User: A leucine on one helix of my target, a YchJ family protein from Alkalimarinus, touches three residues of a nanobody's CDR2 loop at once. What makes a better binder at this site?

The target is: MTNNLKCPCGGDYAEQSLSYSECCEPFISGSAKPEHCEQLMRSRYTAYSLAKVDYLMATWHPSKQADLNRQELVQSAESTEWLRLEVVKSHQQGNNGVIEFNAWFKDSDGQGQKSEMKCLHETSRFEKVGEQWYYVDGDVESPGLSSSGLSKVGRNDPCPCGSGKKYKKCCG

The starting nanobody is: EVQLVESGGGVVQPGGSLRLSCVASRISVSRRVMAWYRQTPGNQRDWLATIHLNGLLEYADSVKGRFTVSRDNAKNTVYLQMNSLRPEDTALYYCRDDLYDYWGQGTLVTVSS

A model of the two together, with the target as the first chain:
């Protein structure tokens, strides 16, 4: 068992990094439910890293679920190698939540020596419906923030957040 | 079409070991969610182990500590190392390309004295 490995989301709710089994696995497996929106956000990041697509679909806000395409989510998860998550701000008031984060990634098909690391910056919105937190949508800044002015994600590219939708239709 | 071919099954005594192989064609096993399942007659297939995109491993409680899943990208192969085998491990073992629901034909493992 390798469940002692650091959780993909960083597991840094405490001074020590939590393992996958201590951090996101209970939420993804369904043995526990997120009690606040940051737990949901981190579990969705981890789910994306592991291609836990059914969890992603089930935790999207109900108003958005009819538009989801499972194959697009699978392809998006497979094409993106997520490297690090940094939560910048976490705010929750009542049944609404907002998480601002940075996530670093590479194109996973970049098997050549020229793959470059990019940063996704997103301010994500969450809503609690009943006893369940859901991801609603987010504002995404272009990954072209990586420097040289050569953007790798256009408006019509798959969204880096893993929705399976074009960037302009999801986070743009 | 994706083809998955399992091998390495056989007859072993309780306490013995086997290594199963699953050779894939028309897909790469690197950056792919690959899983092992088993089936006894008259029952549904039971999930055993998964190797995820980033290499994280997951196991069913019934096999934790005894079974290990791994992959060799150069050989395009996924392995299931089975140790401390028990009679209840007797089953047909399947490899699956988990997100796309492609299955191999299976390899039989019989654990008997």

Reply: Every structure and outcome here is a computed prediction, untested by experiment. Numbering runs sequentially along each chain, without an antibody scheme. Each variant is compared with the template, the best nanobody so far.

User: The nanobody's Glu58, in CDR2, forms a salt bridge with target Lys52 but lies near Glu25. Its Leu99, in CDR3, touches target Val74 and hydrogen-bonds through its backbone to Arg70. Should I prioritize glutamate 58 to tyrosine with leucine 99 to isoleucine?

Reply: No, predicted binding falls, and the variant has no reliable pose. Losing the salt bridge may matter, but the mutations cannot be judged separately.

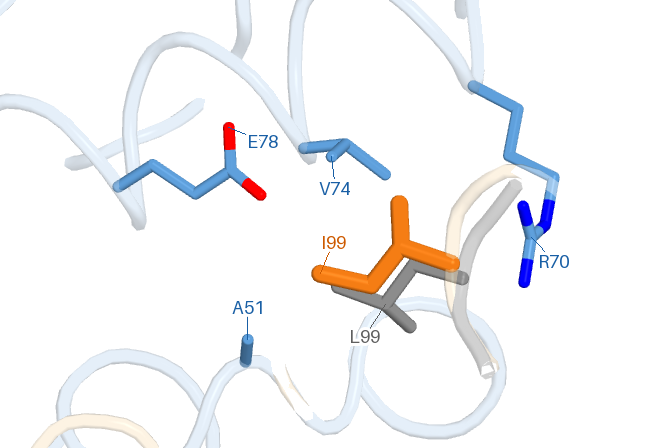
Leucine 99 to isoleucine near target Arg70 and Val74, with the old side chain gray, the new one orange and target residues blue. These views use one predicted model apiece and draw its polar contacts as dashes; only those that persist from model to model count as bonds in the text.

User: Tyr100 in CDR3 rests against target Val74 and Glu78, hydrogen-bonding to the latter. Does tyrosine 100 to phenylalanine leave binding intact?

Reply: No, it is predicted to impair binding, leaving the pose uncertain. Phenylalanine lacks only the hydroxyl, so the bond to Glu78 probably matters.

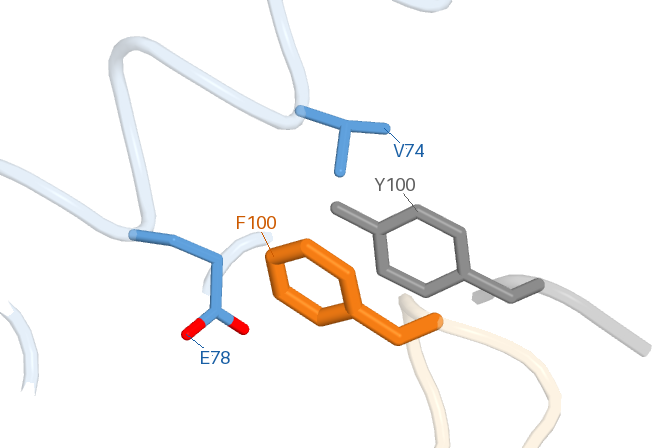
Tyrosine 100 to phenylalanine beside target Val74 and Glu78.

User: Asn54 in CDR2 grazes target Pro8, Ser49 and Leu50. How does asparagine 54 to leucine affect the favourability of binding?

Reply: It goes down in the prediction, with no dependable pose. Such light contacts do not explain the loss.

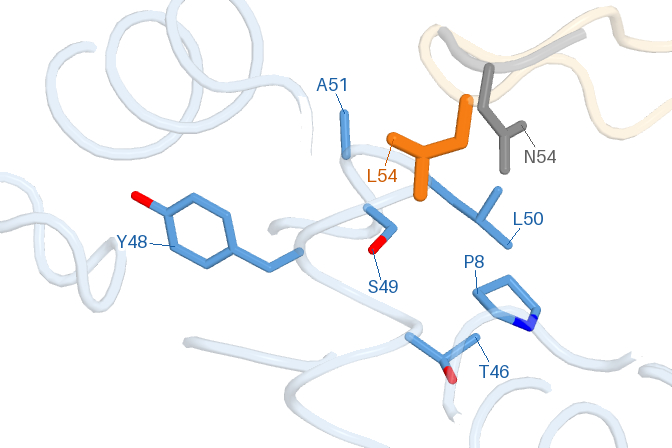
Asparagine 54 to leucine near target Pro8, Ser49 and Leu50.

User: Tyr59 in CDR2 has no stable contact with the target. What is expected from tyrosine 59 to tryptophan?

Reply: Binding is likely improved, and this becomes the template. Trp59 lies against target Asn3 and forms a backbone-to-backbone hydrogen bond with Met1, while the nanobody's Glu58 gains contact with Thr2. The larger ring may help settle the target's N-terminus.

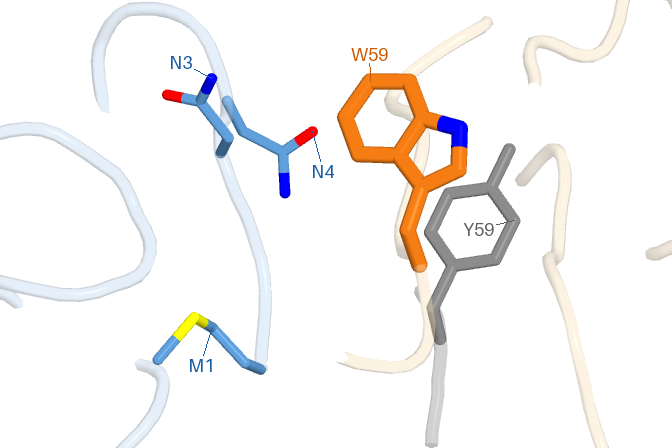
Tyrosine 59 to tryptophan beside target Met1 and Asn3.

User: Leu53 in CDR2 nestles among target Leu50, Ala51, Ala77 and Glu78. Is leucine 53 to methionine worth prioritizing?

Reply: No, predicted binding falls sharply, and no clear pose emerges. A longer, more flexible side chain may fit poorly between these helices.

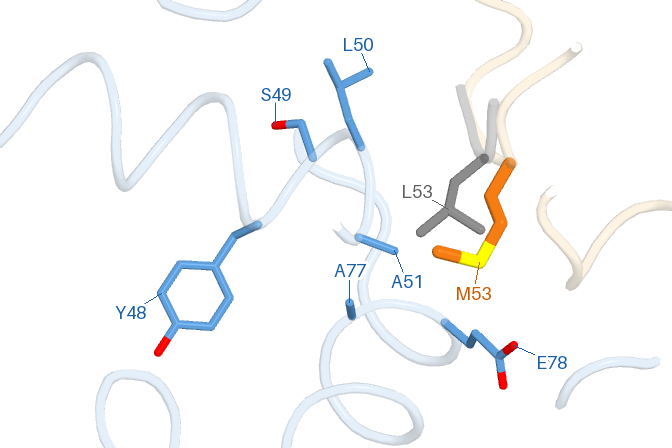
Leucine 53 to methionine among target Leu50, Ala51, Ala77 and Glu78.

User: Leu57 in CDR2 only brushes target Thr2. Does binding hold up with leucine 57 to tyrosine?

Reply: Yes, it is predicted to improve, making this the template. Tyr57 sits against target Asn3 and hydrogen-bonds to it through the backbone. The nanobody's Trp59 gains contact with Met1, and its Leu56 trades Leu50 for Thr2. Closer pairing with the target's N-terminus probably accounts for the gain.

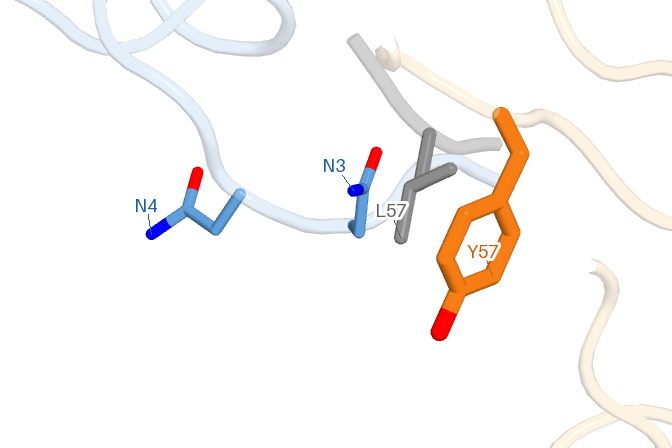
Leucine 57 to tyrosine beside target Asn3 and Asn4.

User: Tyr57 now holds target Asn3, while Asn54 skims Pro8 and Leu50. What do asparagine 54 to glycine and tyrosine 57 to arginine together do to favourability?

Reply: It drops steeply in the prediction, and the pose is unreliable. Glycine may loosen the loop, or arginine may upset the pairing with Asn3; either could be responsible.

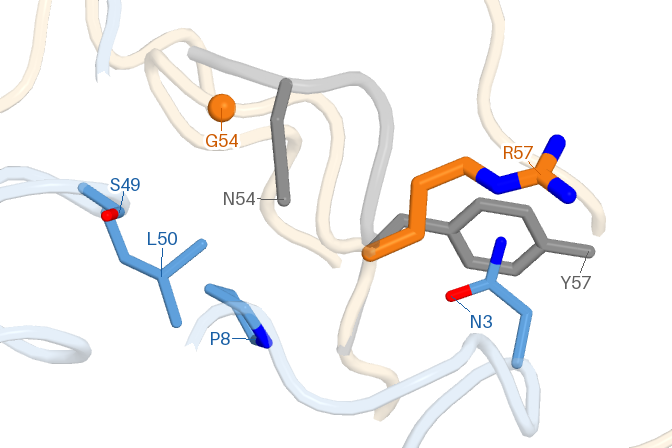
Asparagine 54 to glycine and tyrosine 57 to arginine near target Asn3, Pro8 and Leu50.

User: Ser30 in CDR1 makes glancing contact with target Gly110. What is the outlook for serine 30 to threonine?

Reply: Predicted binding is comparable, so the template stays. Thr30 makes no lasting contact, suggesting a peripheral position, although the nanobody's Leu99 regains its backbone bond to target Arg70.

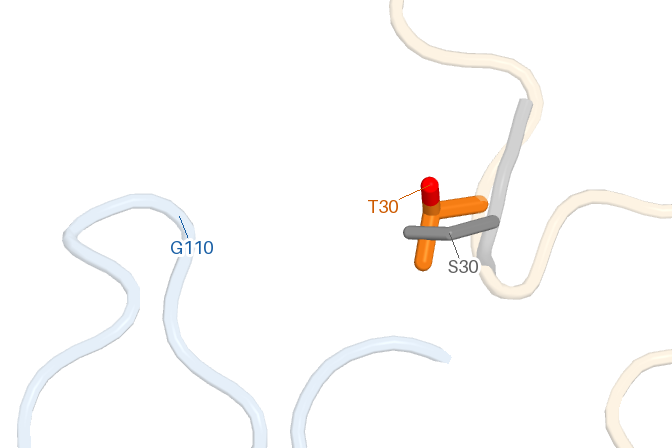
Serine 30 to threonine near target Gly110.

User: Arg31 in CDR1 hydrogen-bonds to the backbone of target Ala77, Glu78 and Thr80, and leans on Glu81. Should I prioritize arginine 31 to glycine?

Reply: No, predicted binding falls heavily, with no trustworthy pose. Arginine probably caps the exposed carbonyls at this helix end, which glycine cannot do.

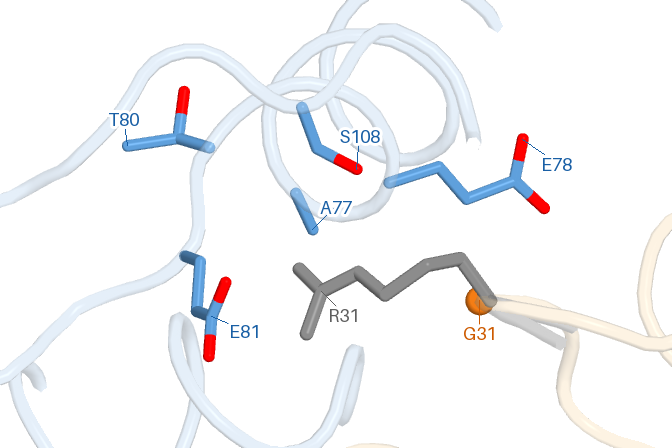
Arginine 31 to glycine near target Ala77, Glu78, Thr80 and Glu81.

User: Back at Tyr57, with its backbone bonds and packing against target Asn3, does tyrosine 57 to histidine preserve binding?

Reply: No, it is predicted to impair binding severely, and the pose becomes doubtful. Histidine could make the same backbone bonds, so the contacts leave this unexplained.

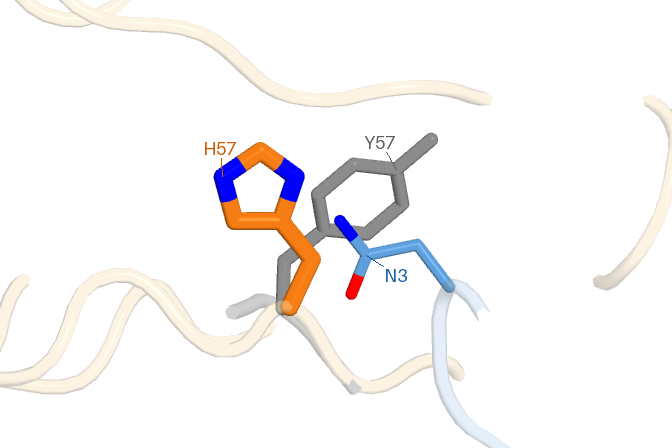
Tyrosine 57 to histidine beside target Asn3.

User: Leu53 still contacts target Leu50, Ala51, Ala77 and Glu78. How does favourability respond to leucine 53 to isoleucine?

Reply: It goes far down in the prediction, without a convincing pose. Methionine and isoleucine are both hydrophobic, so this spot seems to need leucine's particular shape.

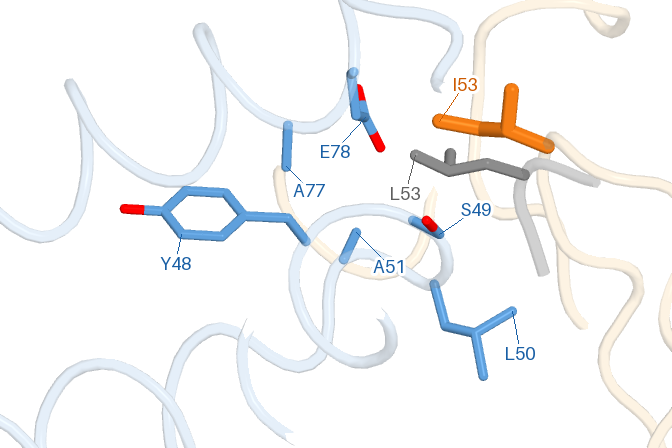
Leucine 53 to isoleucine among target Leu50, Ala51, Ala77 and Glu78.

User: His52 in CDR2 touches target Leu50 and Lys52 and hydrogen-bonds to Leu50's backbone, while Leu99 touches Val74. What is expected from histidine 52 to tryptophan with leucine 99 to tyrosine?

Reply: Binding is likely much improved, and both mutations enter the template. Trp52 gives up the hydrogen bond but covers target Leu50, Ala51 and Lys52. Tyr99 contacts Ala51, Val53, Arg70 and Val74, hydrogen-bonding to the backbone of the first two.

The nanobody's Leu53 loses Glu78 but gains a backbone bond with Leu50, which Asn54 and Leu56 now also press against. The larger rings plausibly fill the interface better, though neither can be credited alone.

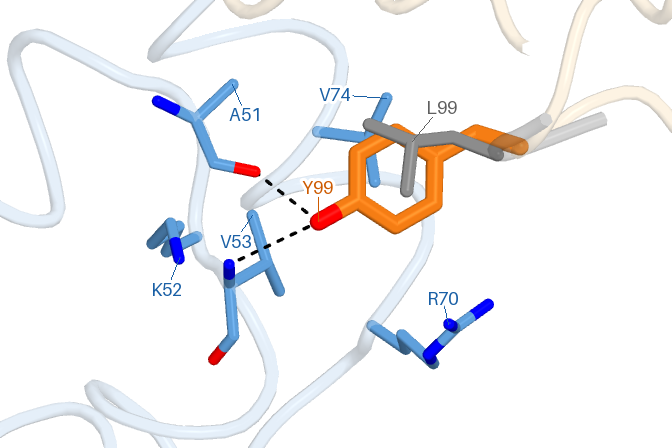
Leucine 99 to tyrosine among target Ala51, Val53, Arg70 and Val74.

User: Arg31 keeps its contacts at the target's helix end and now also hydrogen-bonds to Ser108. Does arginine 31 to phenylalanine deserve priority?

Reply: No, predicted binding falls sharply, leaving no settled pose. Like glycine, phenylalanine has no side-chain hydrogen-bond donors, so bulk apparently cannot replace them.

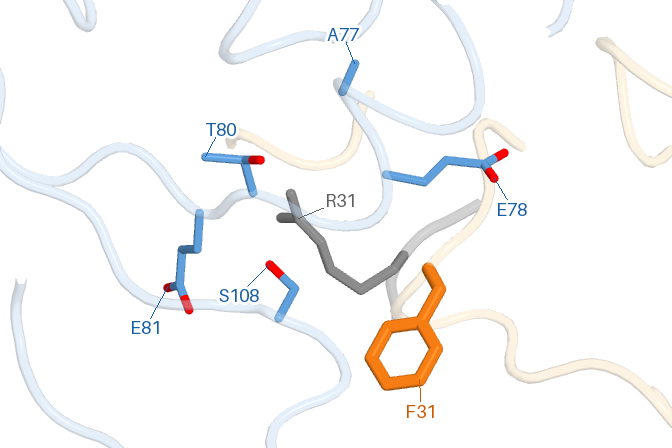
Arginine 31 to phenylalanine near target Ala77, Glu78, Thr80 and Ser108.

User: Tyr99 spans target Ala51, Val53, Arg70 and Val74. Does tyrosine 99 to aspartate leave binding intact?

Reply: No, the predicted impairment is large. Asp99 forms a salt bridge with Arg70 and still touches Val74, but loses Ala51 and Val53 and sits near the target's negative Glu78. The bridge probably cannot repay the lost packing and hydrogen bonds, plus that repulsion.

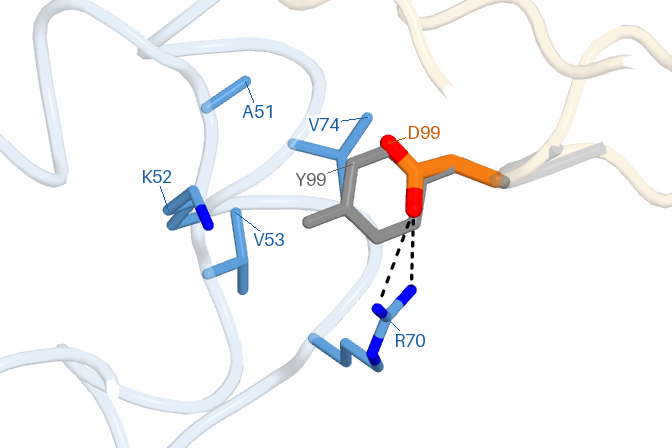
Tyrosine 99 to aspartate near target Ala51, Val53, Arg70 and Val74.

User: Arg32 in CDR1 forms a salt bridge with target Glu78. How is favourability affected by arginine 32 to histidine?

Reply: It is essentially unaffected in the prediction, and the template stays. His32 rests against Glu78, suggesting that the salt bridge is dispensable.

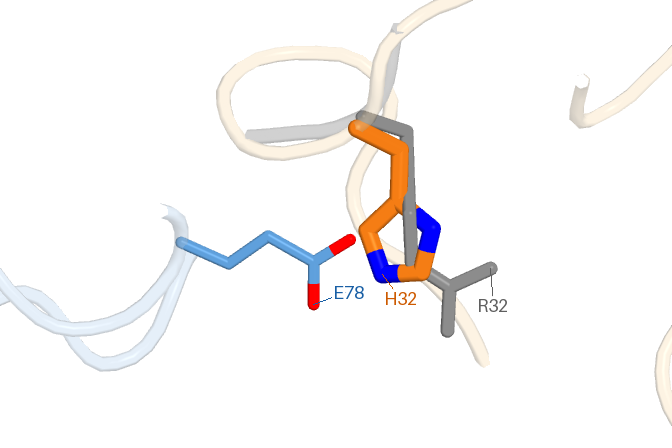
Arginine 32 to histidine beside target Glu78.

User: Tyr57 remains paired with target Asn3. What is expected from tyrosine 57 to glutamate?

Reply: Binding is likely comparable, so tyrosine stays. Glu57 keeps the same bonds and packing with Asn3, though the nanobody's Asn54 loses its packing against Leu50. The pairing seems not to require a ring, yet why glutamate supports it and histidine does not is unclear.

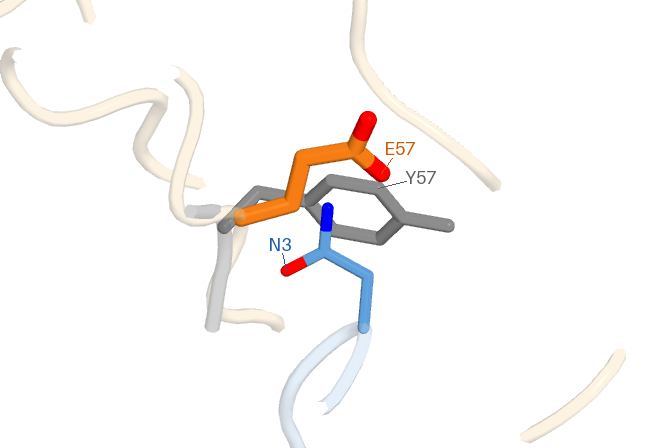
Tyrosine 57 to glutamate beside target Asn3.

User: Which design comes out best overall?

Reply: It combines histidine 52 to tryptophan, leucine 57 to tyrosine, tyrosine 59 to tryptophan and leucine 99 to tyrosine. It is predicted to bind far better than the starting nanobody, with a confidently modelled interface.

Its sequence is: EVQLVESGGGVVQPGGSLRLSCVASRISVSRRVMAWYRQTPGNQRDWLATIWLNGLYEWADSVKGRFTVSRDNAKNTVYLQMNSLRPEDTALYYCRDDYYDYWGQGTLVTVSS

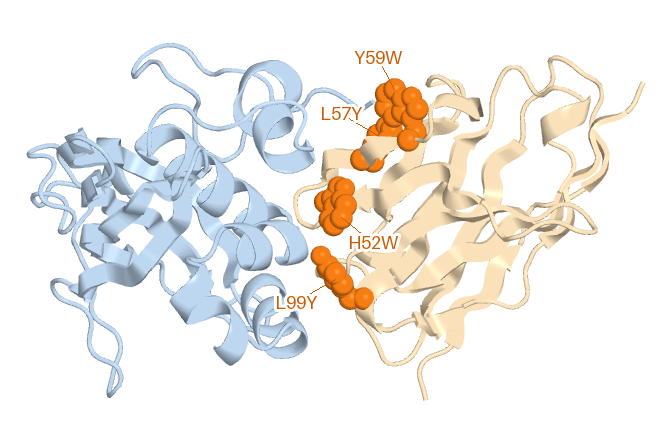
The final complex, with the target pale blue, the nanobody pale orange and side chains that differ from the start as orange spheres.

User: What does this target want from a binder?

Reply: The predictions favor arginine at nanobody position 31, donating hydrogen bonds to the target's backbone around Ala77 to Thr80, and leucine at 53 against Leu50 and Ala51. They favor Trp52 and Tyr99 together around target Ala51, and Tyr100 with its hydroxyl on Glu78. Along the target's N-terminus, they favor backbone pairing supported by tryptophan at 59 and tyrosine or glutamate at 57.

Nanobody positions 30 and 32 tolerate the mutations tried, while Glu58's salt bridge to target Lys52 is never tested alone. The predictions argue against removing the donors at 31 or 100, reshaping Leu53, and placing leucine at 54, histidine at 57 or aspartate at 99.